# Reshaping a nanobody interface on polyhydroxyalkanoic acid synthase

A lone arginine stands on a strand beside helices rich in aromatic and aliphatic side chains. This site lies on polyhydroxyalkanoic acid synthase from Pseudomonadota (the sequence may represent one domain), and the binder is a 113-residue nanobody. All structures and binding effects described here, however reasonable they look, come from computation and not from measurement.

Target sequence: MSNFVIHREHGISKAQAFEITEDWIVSAEKDYKMHCDVVRSDEQIRVNFSRAGVTGTLTVDDKVFDMQAKLGFLFKSFLPLIEKTVNQNLDNALQAVKDR

Starting nanobody: DVQLQASGGGSVQAGGSLRLSCVASQNISSFLIIGWYRQVPGSQRERVALIVLGRIDYAGSVEGRFTISRDNAKNSIYLQMNNLKPEDSAVYYCRAISGSSYWGQGTQVTVSS

This is the structural model for those sequences.
């Protein structure tokens, strides 16, 4: 299994960060058929996500997006592209919130 | 088990265009990685264009000339190839990765001077 980690200080409100996180949960389940176990509290959202070849955890609070994922062997050579894509999607989501 | 069928290859003069299609036997929306490779005899298959979690990635030799797209309703991906060059001559394969890796049968593209 190949690991990748994203740790991003977001600079937006907690409510906005949670909104982005909820949108991502919907997309992960609908578009990528991931199973998501979600624990919500006033202070954070924690998502354990999984499907064949992918497992991981996303934790979002008032300051950071923190993701740790393990990818199966078939994804190893794609790790740089996957990491770049996830970072770009986060950049776009944060910029969209800031532009409102 | 997923079956992929590539089509649209053929012969064209340099500067011409072709459009490749790849049809999957199952819904393609859940594939994390899908796209096109090509192979000339005696070489390994090389990446041409991939969609990786929605991000499009092109090999440098085709960027600006080739466009990958997908149509989830038709379970299809496409490769529009413009301004074709003799060095683009190869067998083109589609590939999809979910829990396993699946390859289509190849389609021959031949570009003459």
């Amino acid at each position: 299994m190949s690991n990748f980690v994203i740790h991003r200080e977001h600079g937006i409100s907690k409510a906005q960060a949670f909104e982005i996180t909820e949108d991502w949960i919907v997309s992960a389940e609908k578009d990528y058929k991931m199973h998501c176990d979600v624990v919500r509290s006033d202070e954070q959202i924690r998502v354990n996500f999984s499907r064949a070849g992918v497992t991981g955890t996303l934790t979002v609070d008032d300051k950071v997006f923190d993701m740790q994922a393990k990818l199966g062997f078939l994804f190893k050579s794609f790790l740089p592209l996957i990491e770049k894509t996830v970072n770009q999607n986060l950049d776009n989501a944060l910029q969209a919130v800031k532009d409102r | 088990d997923v079956q992929l069928q590539a089509s649209g290859g053929g012969s064209v003069q340099a500067g011409g265009s072709l459009r490749l299609s790849c049809v999957a036997s199952q819904n393609i929306s859940s594939f994390l990685i899908i796209g096109w490779y090509r192979q000339v005899p005696g070489s390994q298959r090389e990446r041409v264009a991939l969609i990786v979690l929605g991000r499009i990635d092109y090999a440098g030799s085709v960027e600006g000339r080739f466009t990958i797209s997908r149509d989830n309703a038709k379970n299809s991906i496409y490769l529009q190839m413009n301004n074709l060059k003799p060095e683009d001559s190869a067998v083109y394969y589609c590939r999809a990765i979910s829990g396993s890796s699946y390859w289509g049968q190849g389609t021959q593209v031949t570009v003459s001077s």

Numbering runs sequentially along each chain, without an antibody scheme. The nanobody's CDR1 loop lies against target Tyr32, Lys33, Arg51, Phe75 and Phe78. CDR2 follows the helical surface from Phe78 to Gln88, while CDR3 reaches Arg51, Leu74 and both phenylalanines. Each variant changes the nanobody and is compared with the working design, the best one so far.

## 1. G99D

Gly99 in CDR3 only grazes target Arg51, Ala52 and Leu74. With aspartate here, predicted affinity is essentially unchanged. The new side chain brushes Ala52 and Leu74 but forms no salt bridge with Arg51, and nanobody Ser101 loses its packing on Leu74. A charge without a partner seems to offer little, and the starting sequence remains the working design.

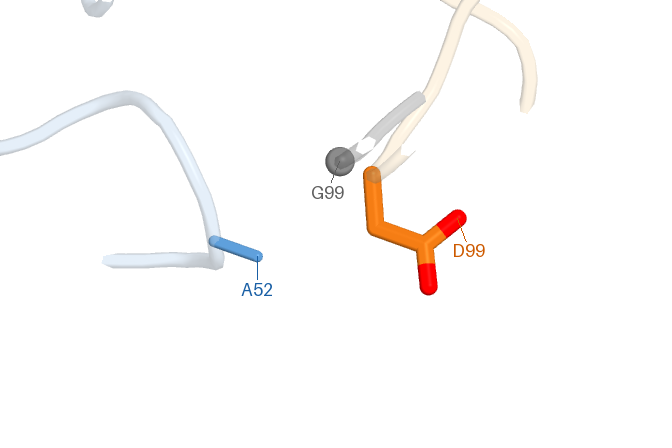
G99D near target Ala52, with the old side chain in gray, the new one in orange and the target in blue. Each close-up shows one of several predicted models, with close polar atoms joined by dashes; the description keeps to bonds found in a majority of the models.

## 2. G54W

Gly54 in CDR2 makes only a faint contact with target Tyr32. The tryptophan variant underperforms in silico, although its ring packs against target Tyr32, Thr85 and Asn89. So large a group may be awkward to fit beside these partly polar residues, and the change is dropped.

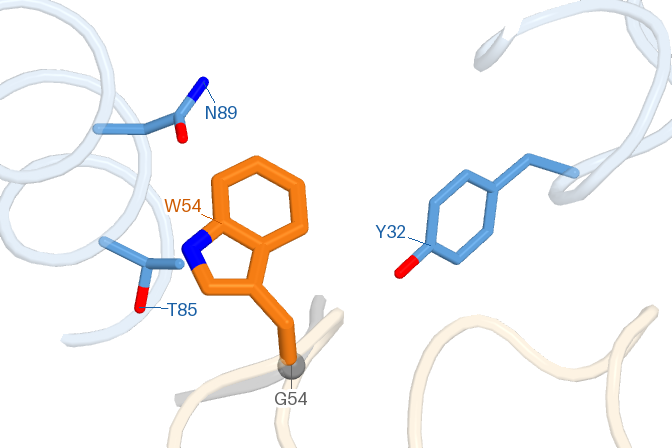
G54W with target Tyr32, Thr85 and Asn89.

## 3. S98D

Ser98 in CDR3 forms a hydrogen bond with target Arg51. When aspartate replaces it, the modelled interaction gets stronger. The hydrogen bond becomes a salt bridge, and nanobody Ser30 gains packing on target Tyr32. Unlike the aspartate at position 99, this one reaches the arginine's positive charge, which probably explains the difference. S98D enters the working design.

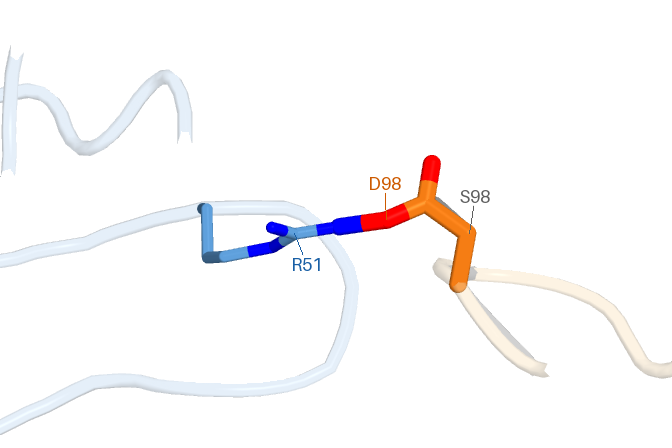
S98D with target Arg51.

## 4. G54N

Gly54, still in slight contact with target Tyr32, now becomes asparagine. Predicted affinity increases. Asn54 hydrogen-bonds to target Asn89 and, through its backbone, to Tyr32, while nanobody Asp57 eases away from target Leu81. Taken with the tryptophan result, this suggests that the position suits a compact polar group better than a bulky ring. The change is carried forward.

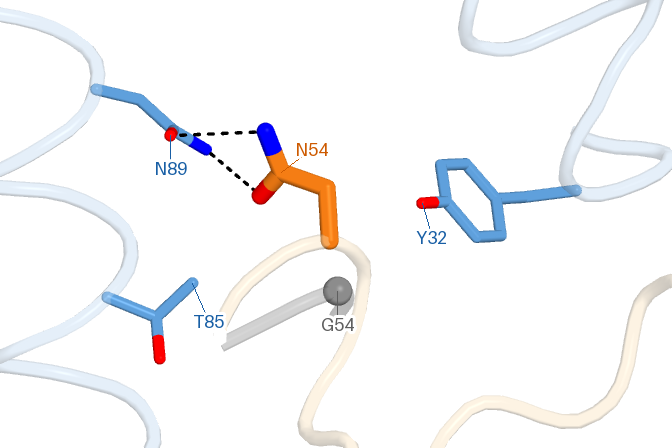
G54N with target Tyr32, Thr85 and Asn89.

## 5. L32I

Leu32 in CDR1 nestles among target Tyr32, Arg51 and Phe75. Substituting its isomer, isoleucine, weakens the modelled interaction. Ile32 still meets Arg51 and Phe75 but loses the tyrosine. Elsewhere, nanobody Ile97 loses target Leu74 and Asp57 regains Leu81. Branching closer to the backbone probably puts the same volume in a less useful place, so leucine stays.

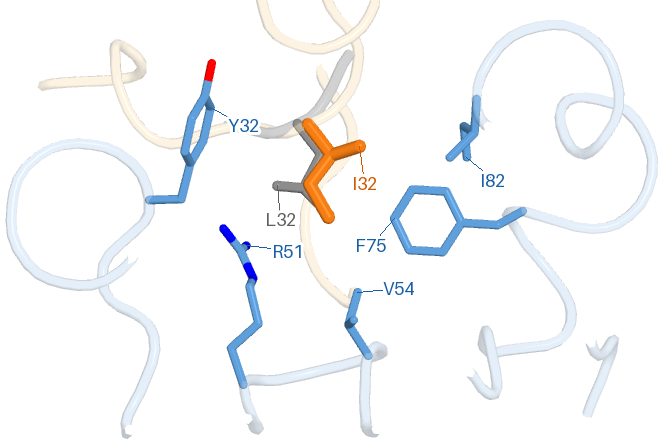
L32I with target Tyr32, Arg51, Val54, Phe75 and Ile82.

## 6. I33V

Ile33 in CDR1 rests on target Phe75 and Phe78. Shortening it to valine causes a large decrease in predicted affinity. Valine touches both rings too, and nanobody Asp57 regains target Leu81, so the contacts alone do not explain the loss. The missing methyl group may leave the packing looser. Isoleucine is retained.

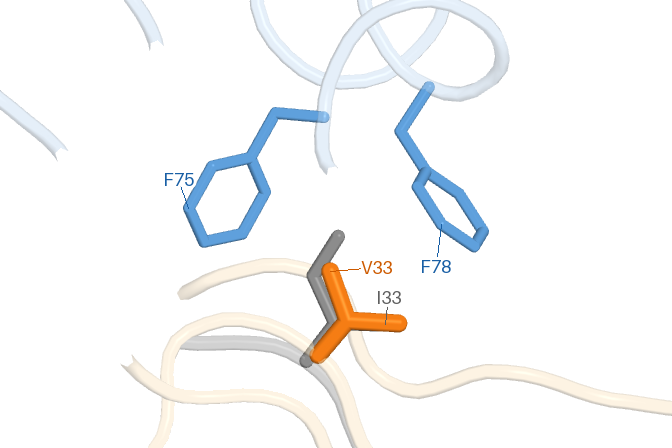
I33V with target Phe75 and Phe78.

## 7. D57Y

Asp57 in CDR2 now scarcely reaches target Leu81. The variant with tyrosine here outperforms the working design in silico. Tyr57 packs on target Leu81 and Lys84 and forms hydrogen bonds to both the backbone and the side chain of Thr85. A ring plausibly suits leucine and the hydrocarbon stem of lysine better than a short carboxylate does.

Other nanobody residues adjust as well. Framework Arg47 gains hydrogen bonds to target Ser77 and packing on Phe78, Arg55 moves away from the like charge of Lys84, and Ile97 loses Leu74. These shifts may also influence the result. D57Y joins the working design.

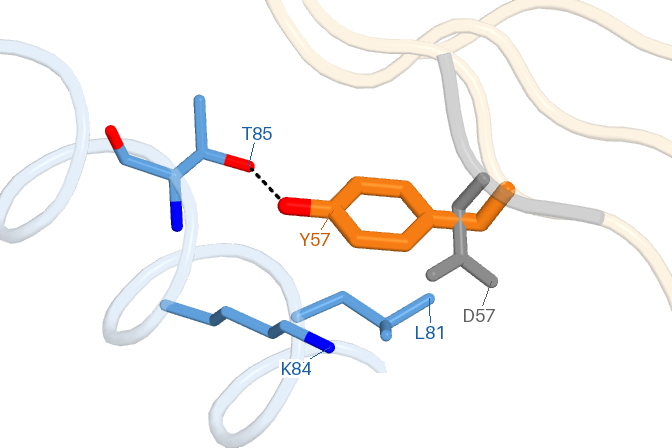
D57Y with target Leu81, Lys84 and Thr85.

## 8. R55Y

Arg55 in CDR2 lies against target Thr85 and Gln88. Exchanging it for tyrosine leaves the modelled interaction about as strong as before. Tyr55 keeps both partners, adds packing on target Asn89 and hydrogen-bonds to Asn92. The extra contacts bring no evident benefit, perhaps because this polar stretch is partly exposed to water. Arginine stays.

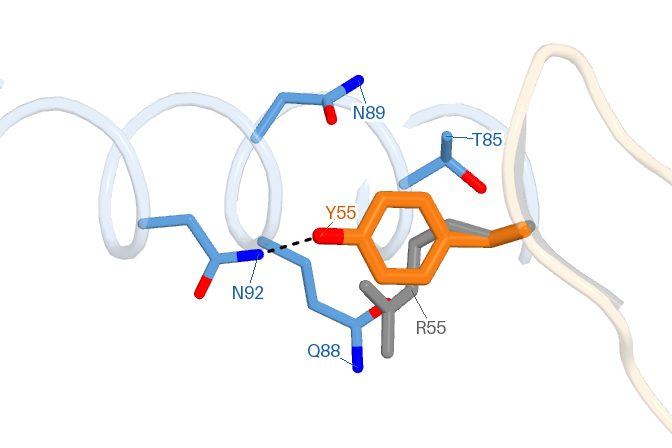
R55Y with target Thr85, Gln88, Asn89 and Asn92.

## 9. Y57H

Nanobody Tyr57 covers target Leu81 and Lys84 and hydrogen-bonds to Thr85. With histidine in its place, predicted affinity decreases sharply. His57 retains Leu81 and the bond to the Thr85 side chain, but loses Lys84 and the bond to the Thr85 backbone. Nanobody Asp98 gains a backbone hydrogen bond to target Arg51. The smaller, more polar ring probably covers the helix less well, and it is not adopted.

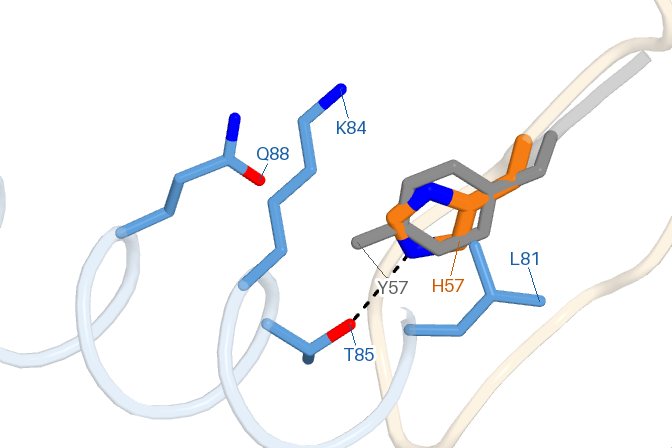
Y57H with target Leu81, Lys84, Thr85 and Gln88.

## 10. V52S

Val52 in CDR2 packs against target Leu81 and Ile82. The serine variant underperforms by a wide margin in silico. Ser52 reaches only Leu81, nanobody Leu32 loses target Tyr32, and Tyr57 loses its bond to the Thr85 backbone, although Asp98 gains a backbone bond to Arg51. A small hydroxyl-bearing group is probably a poor match for two aliphatic neighbors. Valine remains.

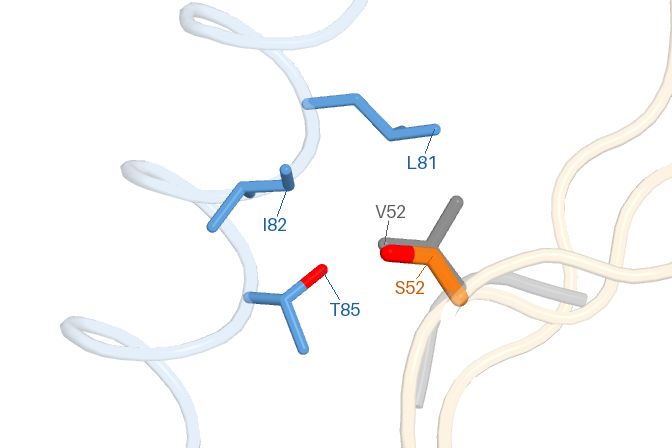
V52S with target Leu81, Ile82 and Thr85.

## 11. V52A

The same nanobody valine, seated on target Leu81 and Ile82, is trimmed to alanine. The modelled interaction gets much weaker. Ala52 packs on neither residue and merely skims target Thr85. Since alanine is nonpolar, serine's polarity is unlikely to be the whole story: both substitutions remove bulk that seems to fill this space. The working design keeps Val52.

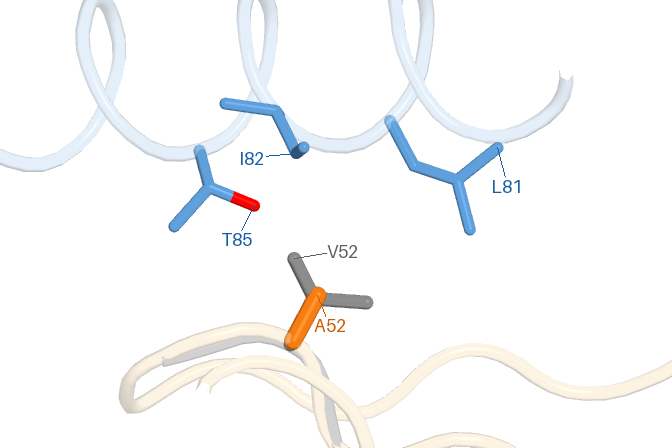
V52A with target Leu81, Ile82 and Thr85.

## 12. S101F

Ser101 in CDR3 touches target Leu74. On replacing it with phenylalanine, predicted affinity decreases. The ring finds no partner beyond Leu74. Nanobody Ile33 gains target Ile82, but Tyr57 loses its bond to the Thr85 backbone. The added bulk may nudge the binder out of position, and the change is set aside.

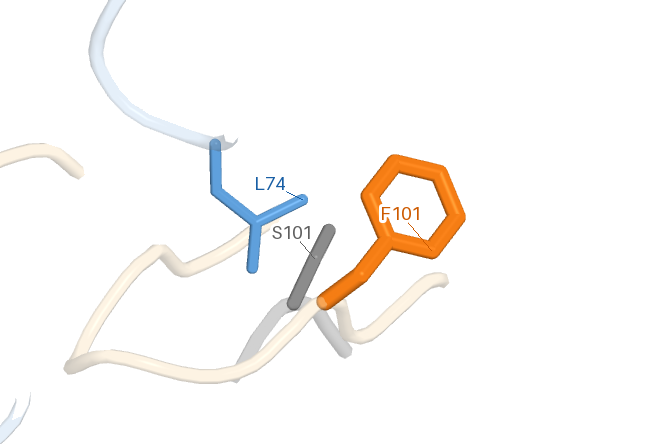
S101F with target Leu74.

## 13. L50I

Leu50 in CDR2 leans on target Phe78. An isoleucine here underperforms in silico. It packs on the same ring, so the contacts offer no clear explanation, though the different branching may fit less snugly. Leucine is kept.

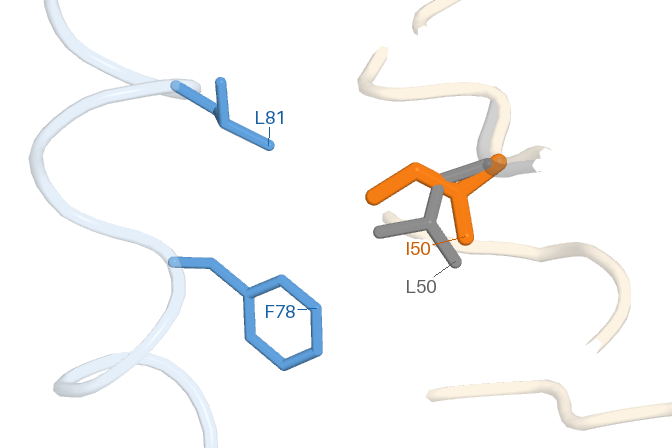
L50I with target Phe78 and Leu81.

## 14. L32Y

Nanobody Leu32, between target Tyr32, Arg51 and Phe75, is enlarged to tyrosine. The modelled interaction gets weaker. The ring keeps target Tyr32 and Phe75 and reaches Met34 and Val54, but no longer packs on Arg51. Nanobody Ile97 regains target Leu74, and Asp98 recovers its salt bridge with Arg51, which has lapsed in the working design. Isoleucine and tyrosine each give up one of leucine's partners, suggesting that this pocket selects for shape. Leu32 stays.

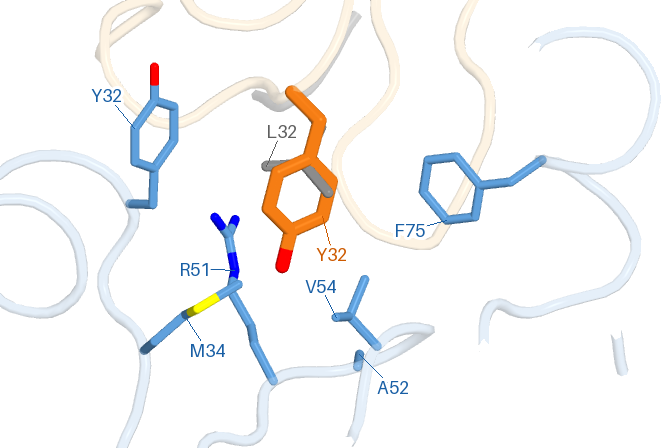
L32Y with target Tyr32, Met34, Arg51, Ala52, Val54 and Phe75.

## 15. L53E

Leu53 in CDR2 spans target Tyr32 and Thr85. Glutamate at this position brings a steep decrease in predicted affinity. Glu53 keeps Thr85 and hydrogen-bonds to target Asn89, but leaves Tyr32. Nanobody Leu32 loses target Arg51, and Arg47 loses its bonds to Ser77, while Ser30 and Asp98 gain backbone hydrogen bonds to Asp31 and Arg51, respectively. The new bonds probably cannot repay the lost hydrophobic packing and the cost of partly burying a charge. The change is discarded.

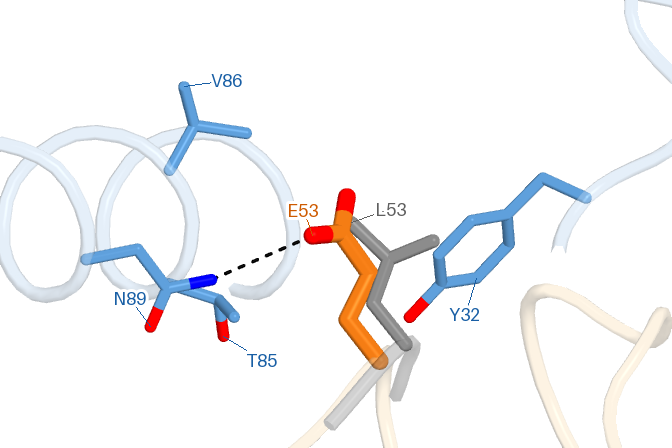
L53E with target Tyr32, Thr85, Val86 and Asn89.

## 16. Y57F

Phenylalanine removes the hydroxyl from nanobody Tyr57, which packs on target Leu81 and Lys84 and hydrogen-bonds to Thr85. Predicted affinity holds roughly steady. The packing survives, and the hydrogen bonds disappear. Histidine keeps a hydrogen bond yet fares far worse, so the larger, more hydrophobic ring appears to be what matters. With no clear gain, tyrosine stays.

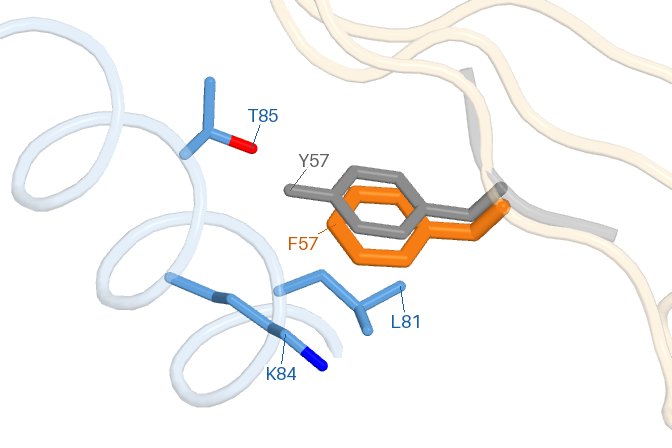
Y57F with target Leu81, Lys84 and Thr85.

## 17. S30F

Ser30 in CDR1 touches target Tyr32 and Lys33, and its backbone hydrogen-bonds to Arg51. The phenylalanine variant performs about equally well in silico. All these contacts persist, as might be expected when the hydrogen bond needs no particular side chain and the ring finds no new partner. Serine is retained.

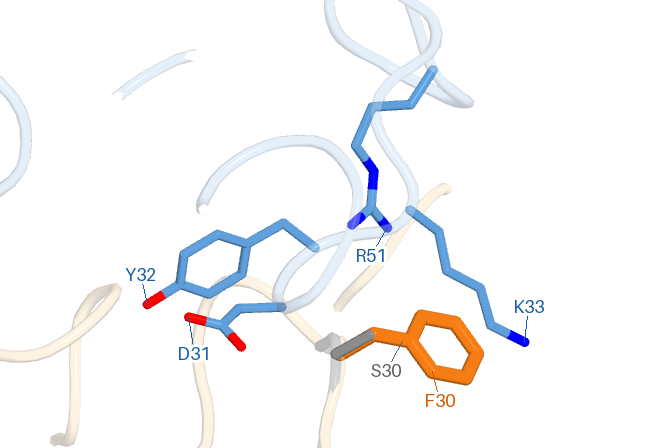
S30F with target Asp31, Tyr32, Lys33 and Arg51.

## The resulting design

The best design overall is variant 7, which carries G54N+D57Y+S98D. It far outperforms the starting nanobody in silico, and its interface is predicted with confidence.

Final nanobody: DVQLQASGGGSVQAGGSLRLSCVASQNISSFLIIGWYRQVPGSQRERVALIVLNRIYYAGSVEGRFTISRDNAKNSIYLQMNNLKPEDSAVYYCRAIDGSSYWGQGTQVTVSS

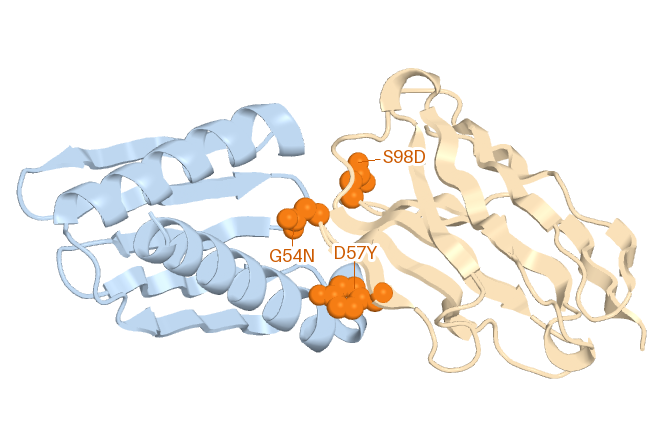
The final complex, with the target in pale blue, the nanobody in pale orange and the changed side chains as orange spheres.

## What this target wants from a binder

The predictions favor a closely fitted hydrophobic core. Binder Ile33 lies on target Phe75 and Phe78, Val52 on Leu81 and Ile82, and Leu53 on Tyr32 and Thr85. Shrinking the first two or charging the third carries a large predicted cost. Binder positions 32 and 50 prefer leucine even to its isomer. Ile97 and Arg47 also contact the target, but their side-chain preferences are untested.

Around this core, the models favor tyrosine or phenylalanine at binder position 57, across target Leu81 and Lys84, and asparagine at 54, facing Asn89. They also favor aspartate at 98 near target Arg51, although its salt bridge is absent from the final model. Binder positions 30, 55 and 99 tolerate the substitutions tried without benefiting from them.

The predictions argue against bulky rings at binder positions 32, 54 and 101, histidine at 57, and trading hydrophobic packing for a hydrogen bond. On this surface, a close fit appears to matter more than additional contacts.